# Editing a minibinder against a RimJ/RimL acetyltransferase

The target was a protein N-acetyltransferase of the RimJ/RimL family, from Weeksellaceae.

Target sequence: MILENDFVRLEVLNAAHFKYLKEFVHQVESWKLSTIQVETEKDMEDYINIAIQNYHEKTQIPFVVFDKITQKFVGSTRLYEINSKNKTAKLGYTWYAKEAQGTKVNKSCKFLILDYAFDKLDVQRIEFNADTRNEKSINAMKSIGAEIEGVLRDHTVLPDGYRRDTIVLSILKNDWKNGLKKKLEDKLK

Starting minibinder: MEEVRELAKKIAKELGIKPKIIYIDPLTEERAKDFKHIEDGKYEKVMSNSVIFRLDGKFYEAFFKR

This is the structural model for those sequences.
Amino acid sequence: MILENDFVRLEVLNAAHFKYLKEFVHQVESWKLSTIQVETEKDMEDYINIAIQNYHEKTQIPFVVFDKITQKFVGSTRLYEINSKNKTAKLGYTWYAKEAQGTKVNKSCKFLILDYAFDKLDVQRIEFNADTRNEKSINAMKSIGAEIEGVLRDHTVLPDGYRRDTIVLSILKNDWKNGLKKKLEDKLK
Amino acid sequence: MEEVRELAKKIAKELGIKPKIIYIDPLTEERAKDFKHIEDGKYEKVMSNSVIFRLDGKFYEAFFKR
Repeated sequence: MILENDFVRLEVLNAAHFKYLKEFVHQVESWKLSTIQVETEKDMEDYINIAIQNYHEKTQIPFVVFDKITQKFVGSTRLYEINSKNKTAKLGYTWYAKEAQGTKVNKSCKFLILDYAFDKLDVQRIEFNADTRNEKSINAMKSIGAEIEGVLRDHTVLPDGYRRDTIVLSILKNDWKNGLKKKLEDKLK
Repeated sequence: MEEVRELAKKIAKELGIKPKIIYIDPLTEERAKDFKHIEDGKYEKVMSNSVIFRLDGKFYEAFFKR
């Protein structure tokens, strides 16, 4: 499965992508506030292995992001906690190389995945989670129309031992169809 | 596809990988370009539990259970 526009191509993560993703160890500053930490090639291999198994179990769809402008793989993002009974999923595990941050890459990935989730998977709600300290991630989600639902106090422990508060945001299928899709589509023109 | 699975299992045994296949998929044309150096019947280990191999001109990825 491939999702793409003029700016990016999303490929479902597989083992062949390790060749490209292993080069990002030490390059992703967004790990600082993330539940994921990839410091070595071995960590990247473990990360990819887990993601592939979750895809095979149909609980996640992990994507690798190819930047069509620079012609390089630049990161990853995924749908996870896919619940077919409740028609819900989360969008996250998002990381990009520094040169892809602040470009149209993130908005393009969000557009393609949200459109796929709402149209093809018939998901009714997409949830986003972030560390309350992660202002860049929170602002990015708000910029595409995600609504804040609340803060989970003392929610989880990060790899560095810090117990974080987690902010929860969401986009509903009705929000998407009633204006957000067009607004985001216009921002990508 | 039986021939492809048998080759994958043979490769796993040669590499000391448990031959329990999670998936075998053909590579897309775009990904196959990165592995054109692999000769027919040969392979390249990609991760500790995965290989890319070529059979009858086609490229496959096998991913094994750790």

Every structure and every effect on binding described here was computed, not measured.

## The hairpin loop and fourth strand

The first candidate was Phe35Val/Ser48Thr/Phe63Tyr/Arg66Lys. In the starting binder, Phe35 rested on target Ala16, Ser48 hydrogen-bonded to target Glu45, Phe63 lay against target Asn49 and Ile52, and Arg66 formed a salt bridge with target Asp46. When introduced together, these edits were predicted to impair binding, and they were dropped. The variant had no reliable bound arrangement, and no single edit could be blamed.

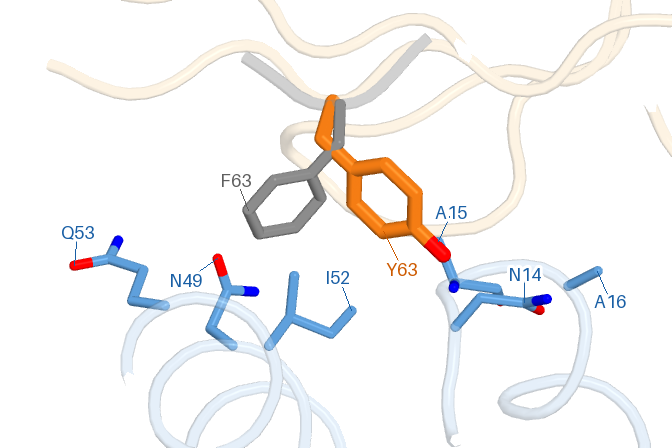
Phe63Tyr laid onto the earlier pose near target Ala15, Asn49 and Ile52, with the old side chain gray, the new one orange and target residues blue. Here and below, any dashes link polar atoms that lie close in one sampled model; the description keeps to bonds found in a majority of the models.

Glu61Asn changed a fourth-strand glutamate that pressed against target Asn14 and Ala15 and hydrogen-bonded to the backbone of target Ala15 and Ala16. The variant's predicted engagement intensified greatly, making it the incumbent, the design on which further edits were built. Asn61 only grazed those residues, while binder Val46 and Phe63 gained contact with target Ala15. Stripping water from a charged group is costly, so the glutamate may have paid more than its hydrogen bonds returned.

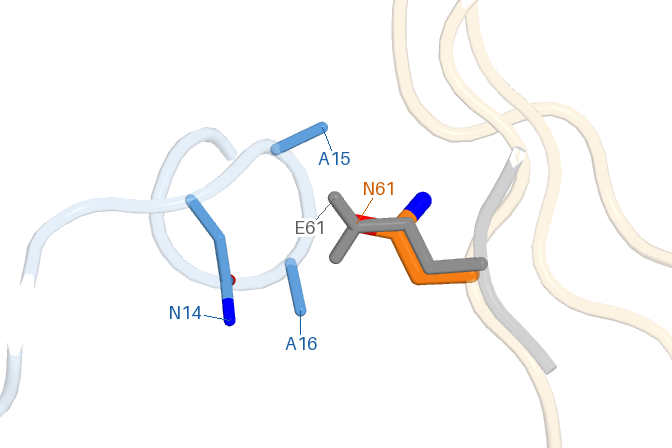
Glu61Asn beside target Asn14, Ala15 and Ala16.

## The first strand and second helix

Ile21Ser altered a first-strand residue with no lasting target contact. With it in the sequence, predicted affinity was about unchanged, and the incumbent stayed. The serine did not engage the target either. Nearby changes may have cancelled out: binder Asp25 gained a hydrogen bond to target His56, while binder Tyr23 lost its contacts with target Ala15 and Ile52.

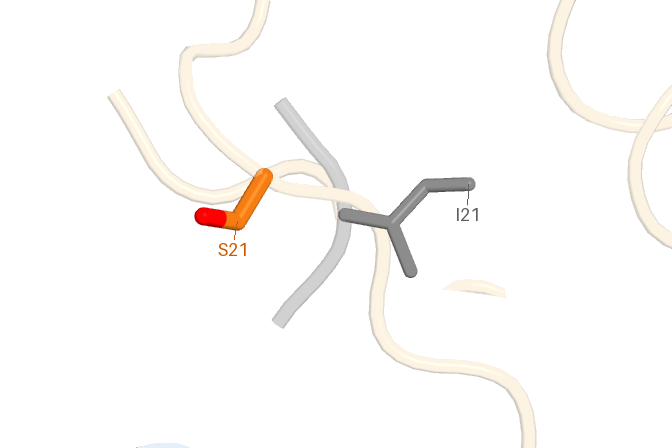
Ile21Ser, with the old binder laid onto the new pose and no target residue close enough to draw.

Arg31Glu reversed a charge on the second helix, where the arginine paired with target Glu11 and leaned on target Phe73 but also sat near the positive target Arg9. The edit left a stronger predicted binder, which became the incumbent. Glu31 merely brushed target Asn14; elsewhere, binder Asp25 bonded to target His56 and binder Glu30 met target Ile2. Relief from repulsion or these new contacts may have outweighed the lost salt bridge in this sequence.

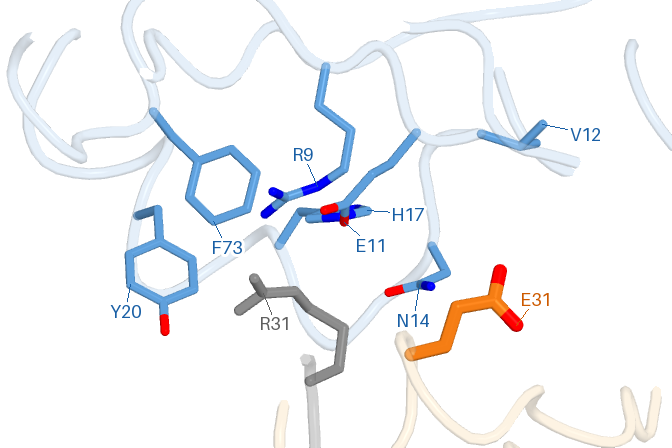
Arg31Glu near target Arg9, Glu11, Asn14 and Phe73.

## Around target Ala15 and Ala16

Asn61Glu put glutamate back where the binder's asparagine lightly touched target Asn14 and Ala15. All told, the variant was predicted to bind far more weakly, so Asn61 was kept. The hydrogen bonds to the backbone of target Ala15 and Ala16 returned. Glutamate had now lost to asparagine in two backgrounds, supporting the inference that this patch tolerated a charge poorly, even a well-bonded one.

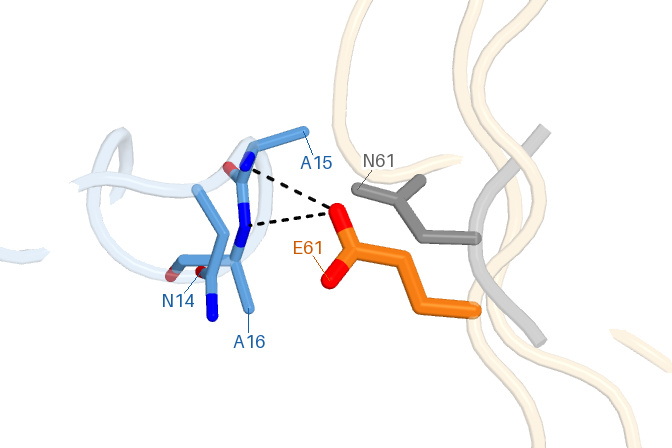
Asn61Glu beside target Asn14, Ala15 and Ala16.

Next came Asp25Glu/Glu31Val/Met47Leu/Phe63Met. Binder Asp25 had bonded to target His56, Glu31 had skimmed target Asn14, and Phe63 had covered target Ala15 and Ile52. Met47, on the second strand, had nestled among target Ala15, Phe18, Glu45 and Ile48. The substitutions sharply reduced predicted affinity and were discarded. The binder shifted: Leu47 missed target Ile48, Met63 traded target Ala15 for Asn49, Val31 met target Tyr20 and Phe73, and Glu25 added target Tyr55. Branched leucine may have lacked methionine's reach, though its effect was not isolated.

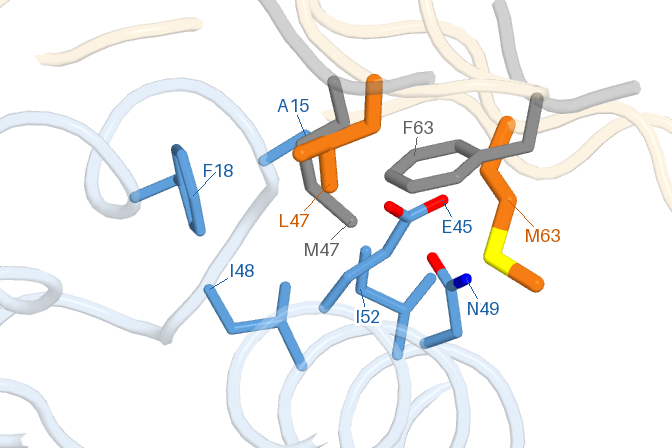
Met47Leu and Phe63Met among target Ala15, Phe18, Glu45, Ile48, Asn49 and Ile52.

Ile52Met changed the binder's own Ile52, a third-strand residue in faint contact with target Ala16. Once introduced, it was predicted to impair binding severely, and the incumbent stood. No dependable pose emerged to explain why. Isoleucine's branched shape suits strands, so it may have supported the binding surface in a way flexible methionine could not.

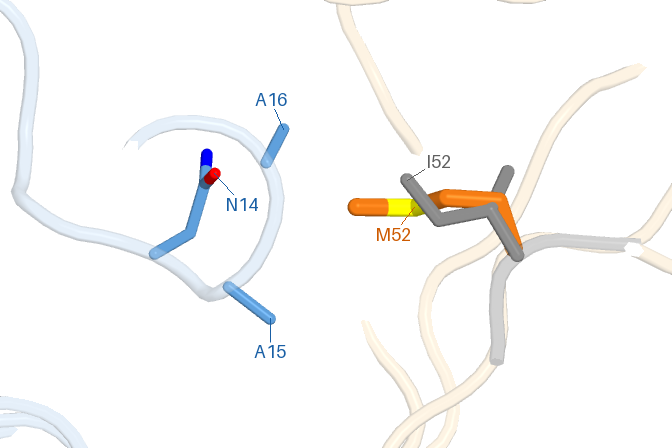
Binder Ile52Met near target Asn14, Ala15 and Ala16.

Met47Gly removed the side chain that lay against target Ala15, Phe18, Glu45 and Ile48. Modelled engagement faded steeply, and methionine was retained. The variant could not be placed on the target with confidence. Glycine probably left a largely hydrophobic patch uncovered, and may also have loosened the strand.

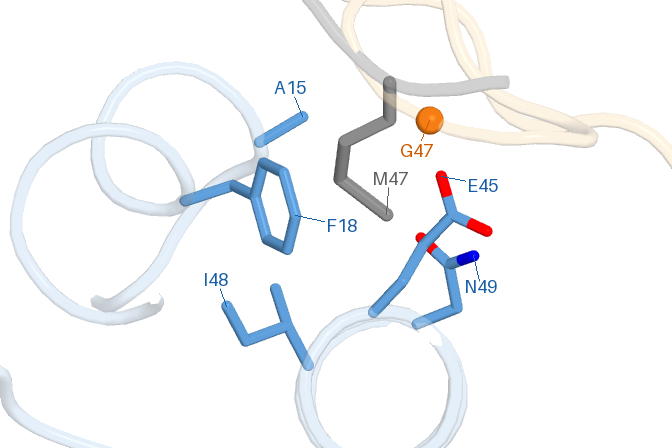
Met47Gly beside target Ala15, Phe18, Glu45 and Ile48.

Leu27Phe/Asp34Asn/Phe35Asn/Asn61His spanned a loop, a helix and a strand. Binder Leu27 had no persistent contact, Asp34 hydrogen-bonded to target Tyr20, Phe35 sat on target Ala16, and Asn61 grazed target Asn14 and Ala15. Overall, the variant was expected to bind far more weakly and was set aside. It yielded no trustworthy pose, leaving the cause unresolved among the four edits.

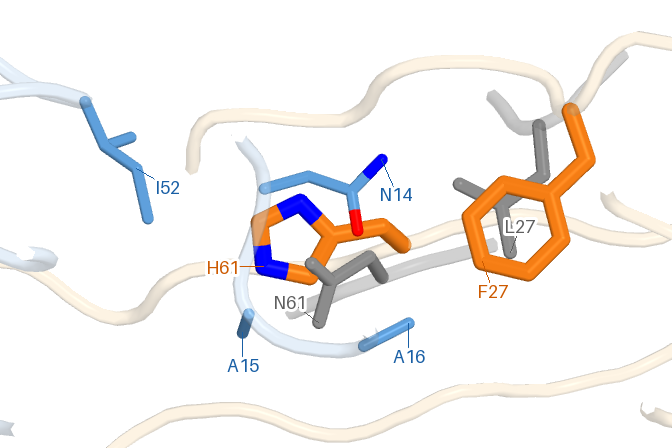
Asn61His and Leu27Phe near target Asn14, Ala15, Ala16 and Ile52.

## The helices and neighbouring strands

In Glu6Lys/Ile21Ser/Glu31Arg/Arg54Lys, binder Glu31 had just reached target Asn14, while the other three residues had no regular target contact. With these edits in place, predicted affinity was far higher, and all four passed into the incumbent. Arg31 regained its salt bridge to target Glu11 and lay against target Ala16, His17 and Phe73, though again near target Arg9. Binder Leu27 reached target Ala16, and binder Tyr23 returned to target Ile52.

Crediting the arginine is tempting, but replacing it had helped earlier. This candidate also differed from the neutral Ile21Ser candidate only by Glu6Lys/Arg54Lys, which suggested a role for one or both lysines. Neither steadily touched the target, so their contacts did not explain the gain.

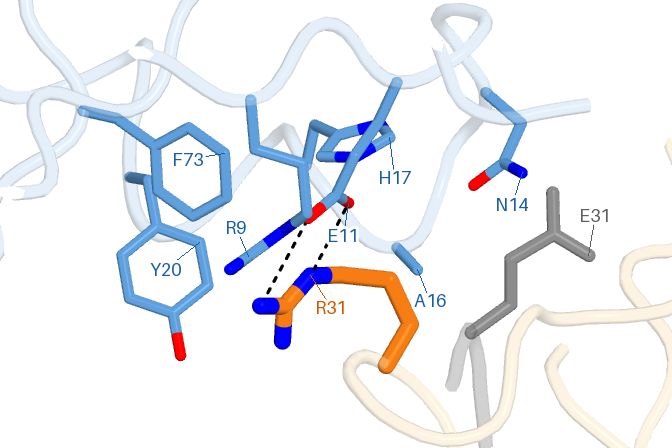
Glu31Arg among target Arg9, Glu11, Ala16, His17 and Phe73.

Tyr23Ser/Arg31Val/Ser50Val/Phe63Leu replaced that arginine, with its bridge to target Glu11, and three strand residues. Binder Tyr23 had lain across target Ile52, Gln53 and His56, Ser50 had skimmed target Ala15 and Asn49, and Phe63 had covered target Asn49 and Ile52. The edits left a much weaker predicted binder and were not kept. No convincing complex formed. Losing two aromatic rings and a salt bridge together plausibly removed too much of the interface.

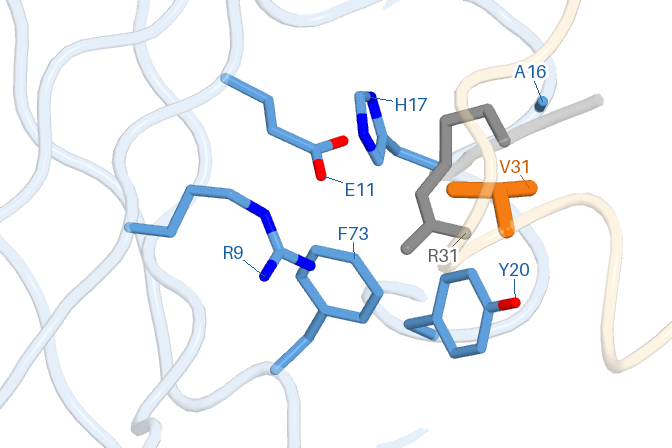
Arg31Val near target Arg9, Glu11, His17 and Phe73.

## Along the target helix from Glu45 to His56

Ser48Tyr enlarged a binder loop residue that hydrogen-bonded to target Glu45 through both backbone and side chain. On balance, the variant was predicted to bind far more weakly, and serine stayed. Tyrosine kept the backbone bond, touched target Lys42 and bonded to target Asp46 and Asn49. However, the side-chain bond to Glu45 vanished, and binder Tyr23, Asp25 and Leu27 each lost a packing contact. The bulky ring may have bought local contacts at the expense of the wider fit.

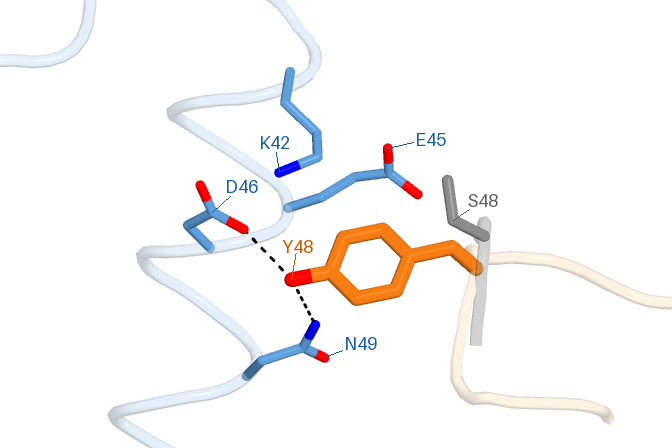
Ser48Tyr beside target Lys42, Glu45, Asp46 and Asn49.

Tyr23Phe removed the hydroxyl from the first-strand ring lying on target Ile52, Gln53 and His56. The substitution was roughly neutral for predicted affinity, and the incumbent kept tyrosine. Phenylalanine touched the same three residues, suggesting that the ring did the work.

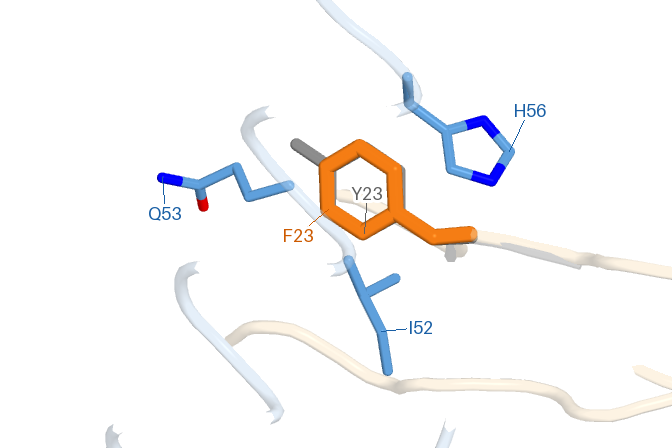
Tyr23Phe against target Ile52, Gln53 and His56.

## The side chains facing target Ala16

Ile52Arg placed a long, charged side chain where the binder's isoleucine now rested on target Ala16. In this binder it was predicted to impair binding greatly, and it was rejected. There was no reliable pose to inspect. Since uncharged methionine had also fared badly, shape probably mattered here, beyond any cost of charge.

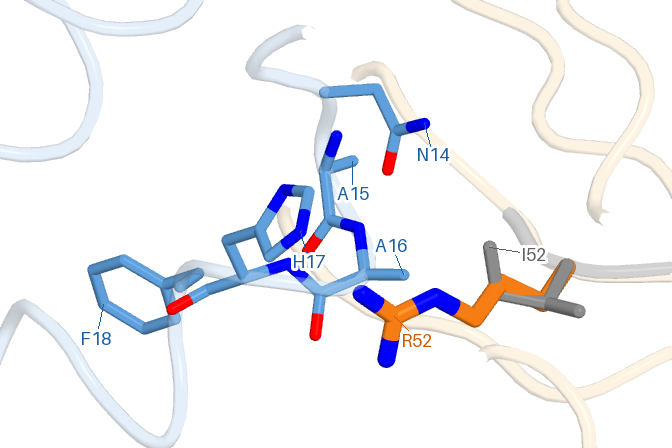
Binder Ile52Arg laid onto the earlier pose near target Ala15, Ala16 and His17.

Phe35Asn, now on its own, replaced the second-helix ring that covered target Ala16. Predicted engagement faded sharply, and phenylalanine remained. Asn35 made no lasting target contact, and binder Arg31 lost its packing against target Glu11. A small polar residue probably could not replace the ring's hydrophobic cover over the alanine's methyl group.

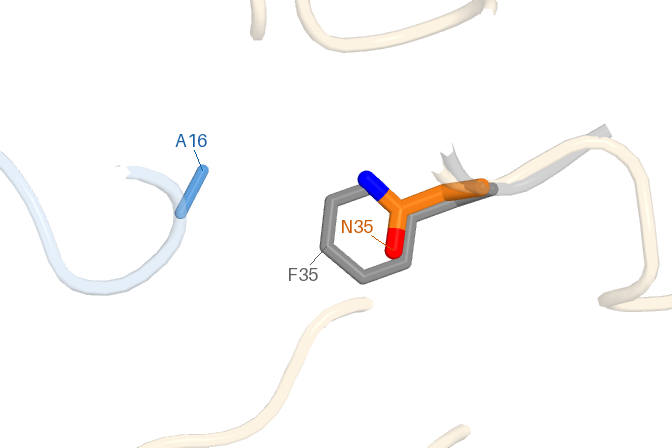
Phe35Asn beside target Ala16.

## What this target wants from a binder

The best design came from the Glu6Lys/Ile21Ser/Glu31Arg/Arg54Lys candidate. Its net changes from the start were Glu6Lys/Ile21Ser/Arg54Lys/Asn in place of Glu61, and it was predicted to bind far more strongly, with a confidently modelled interface.

Final sequence: MEEVRKLAKKIAKELGIKPKSIYIDPLTEERAKDFKHIEDGKYEKVMSNSVIFKLDGKFYNAFFKR

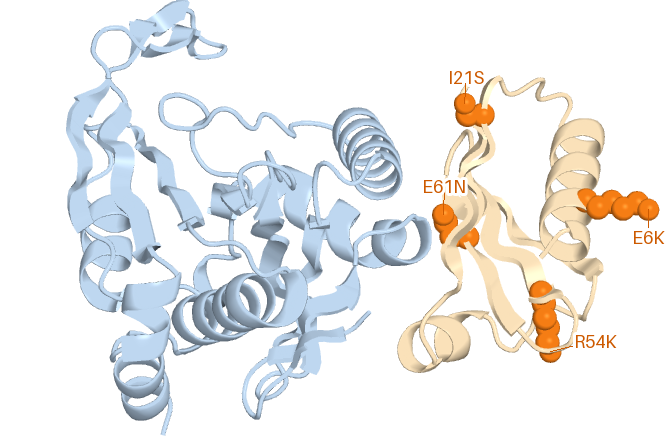
The whole final complex, with the target pale blue, the binder pale orange and side chains that differ from the start as orange spheres.

The predictions favored close hydrophobic cover around target Ala15 and Ala16: a long methionine at binder position 47, a branched isoleucine at 52 and an aromatic ring at 35. Beside these, they strongly preferred neutral asparagine to glutamate at binder position 61.

Along the target helix, they favored a small serine at binder position 48 to bond with target Glu45, and accepted either tyrosine or phenylalanine at 23. Binder Phe63, Asp25 and Asp34 also made contacts but were never edited alone. At binder position 31, the preferred charge remained unsettled and may have depended on the surrounding sequence.

The changes to avoid, by these predictions, were stripping binder Met47 or Phe35 down to a small residue, lengthening binder Ile52, putting a bulky ring at 48 and restoring the negative charge at 61, even where such an edit added hydrogen bonds.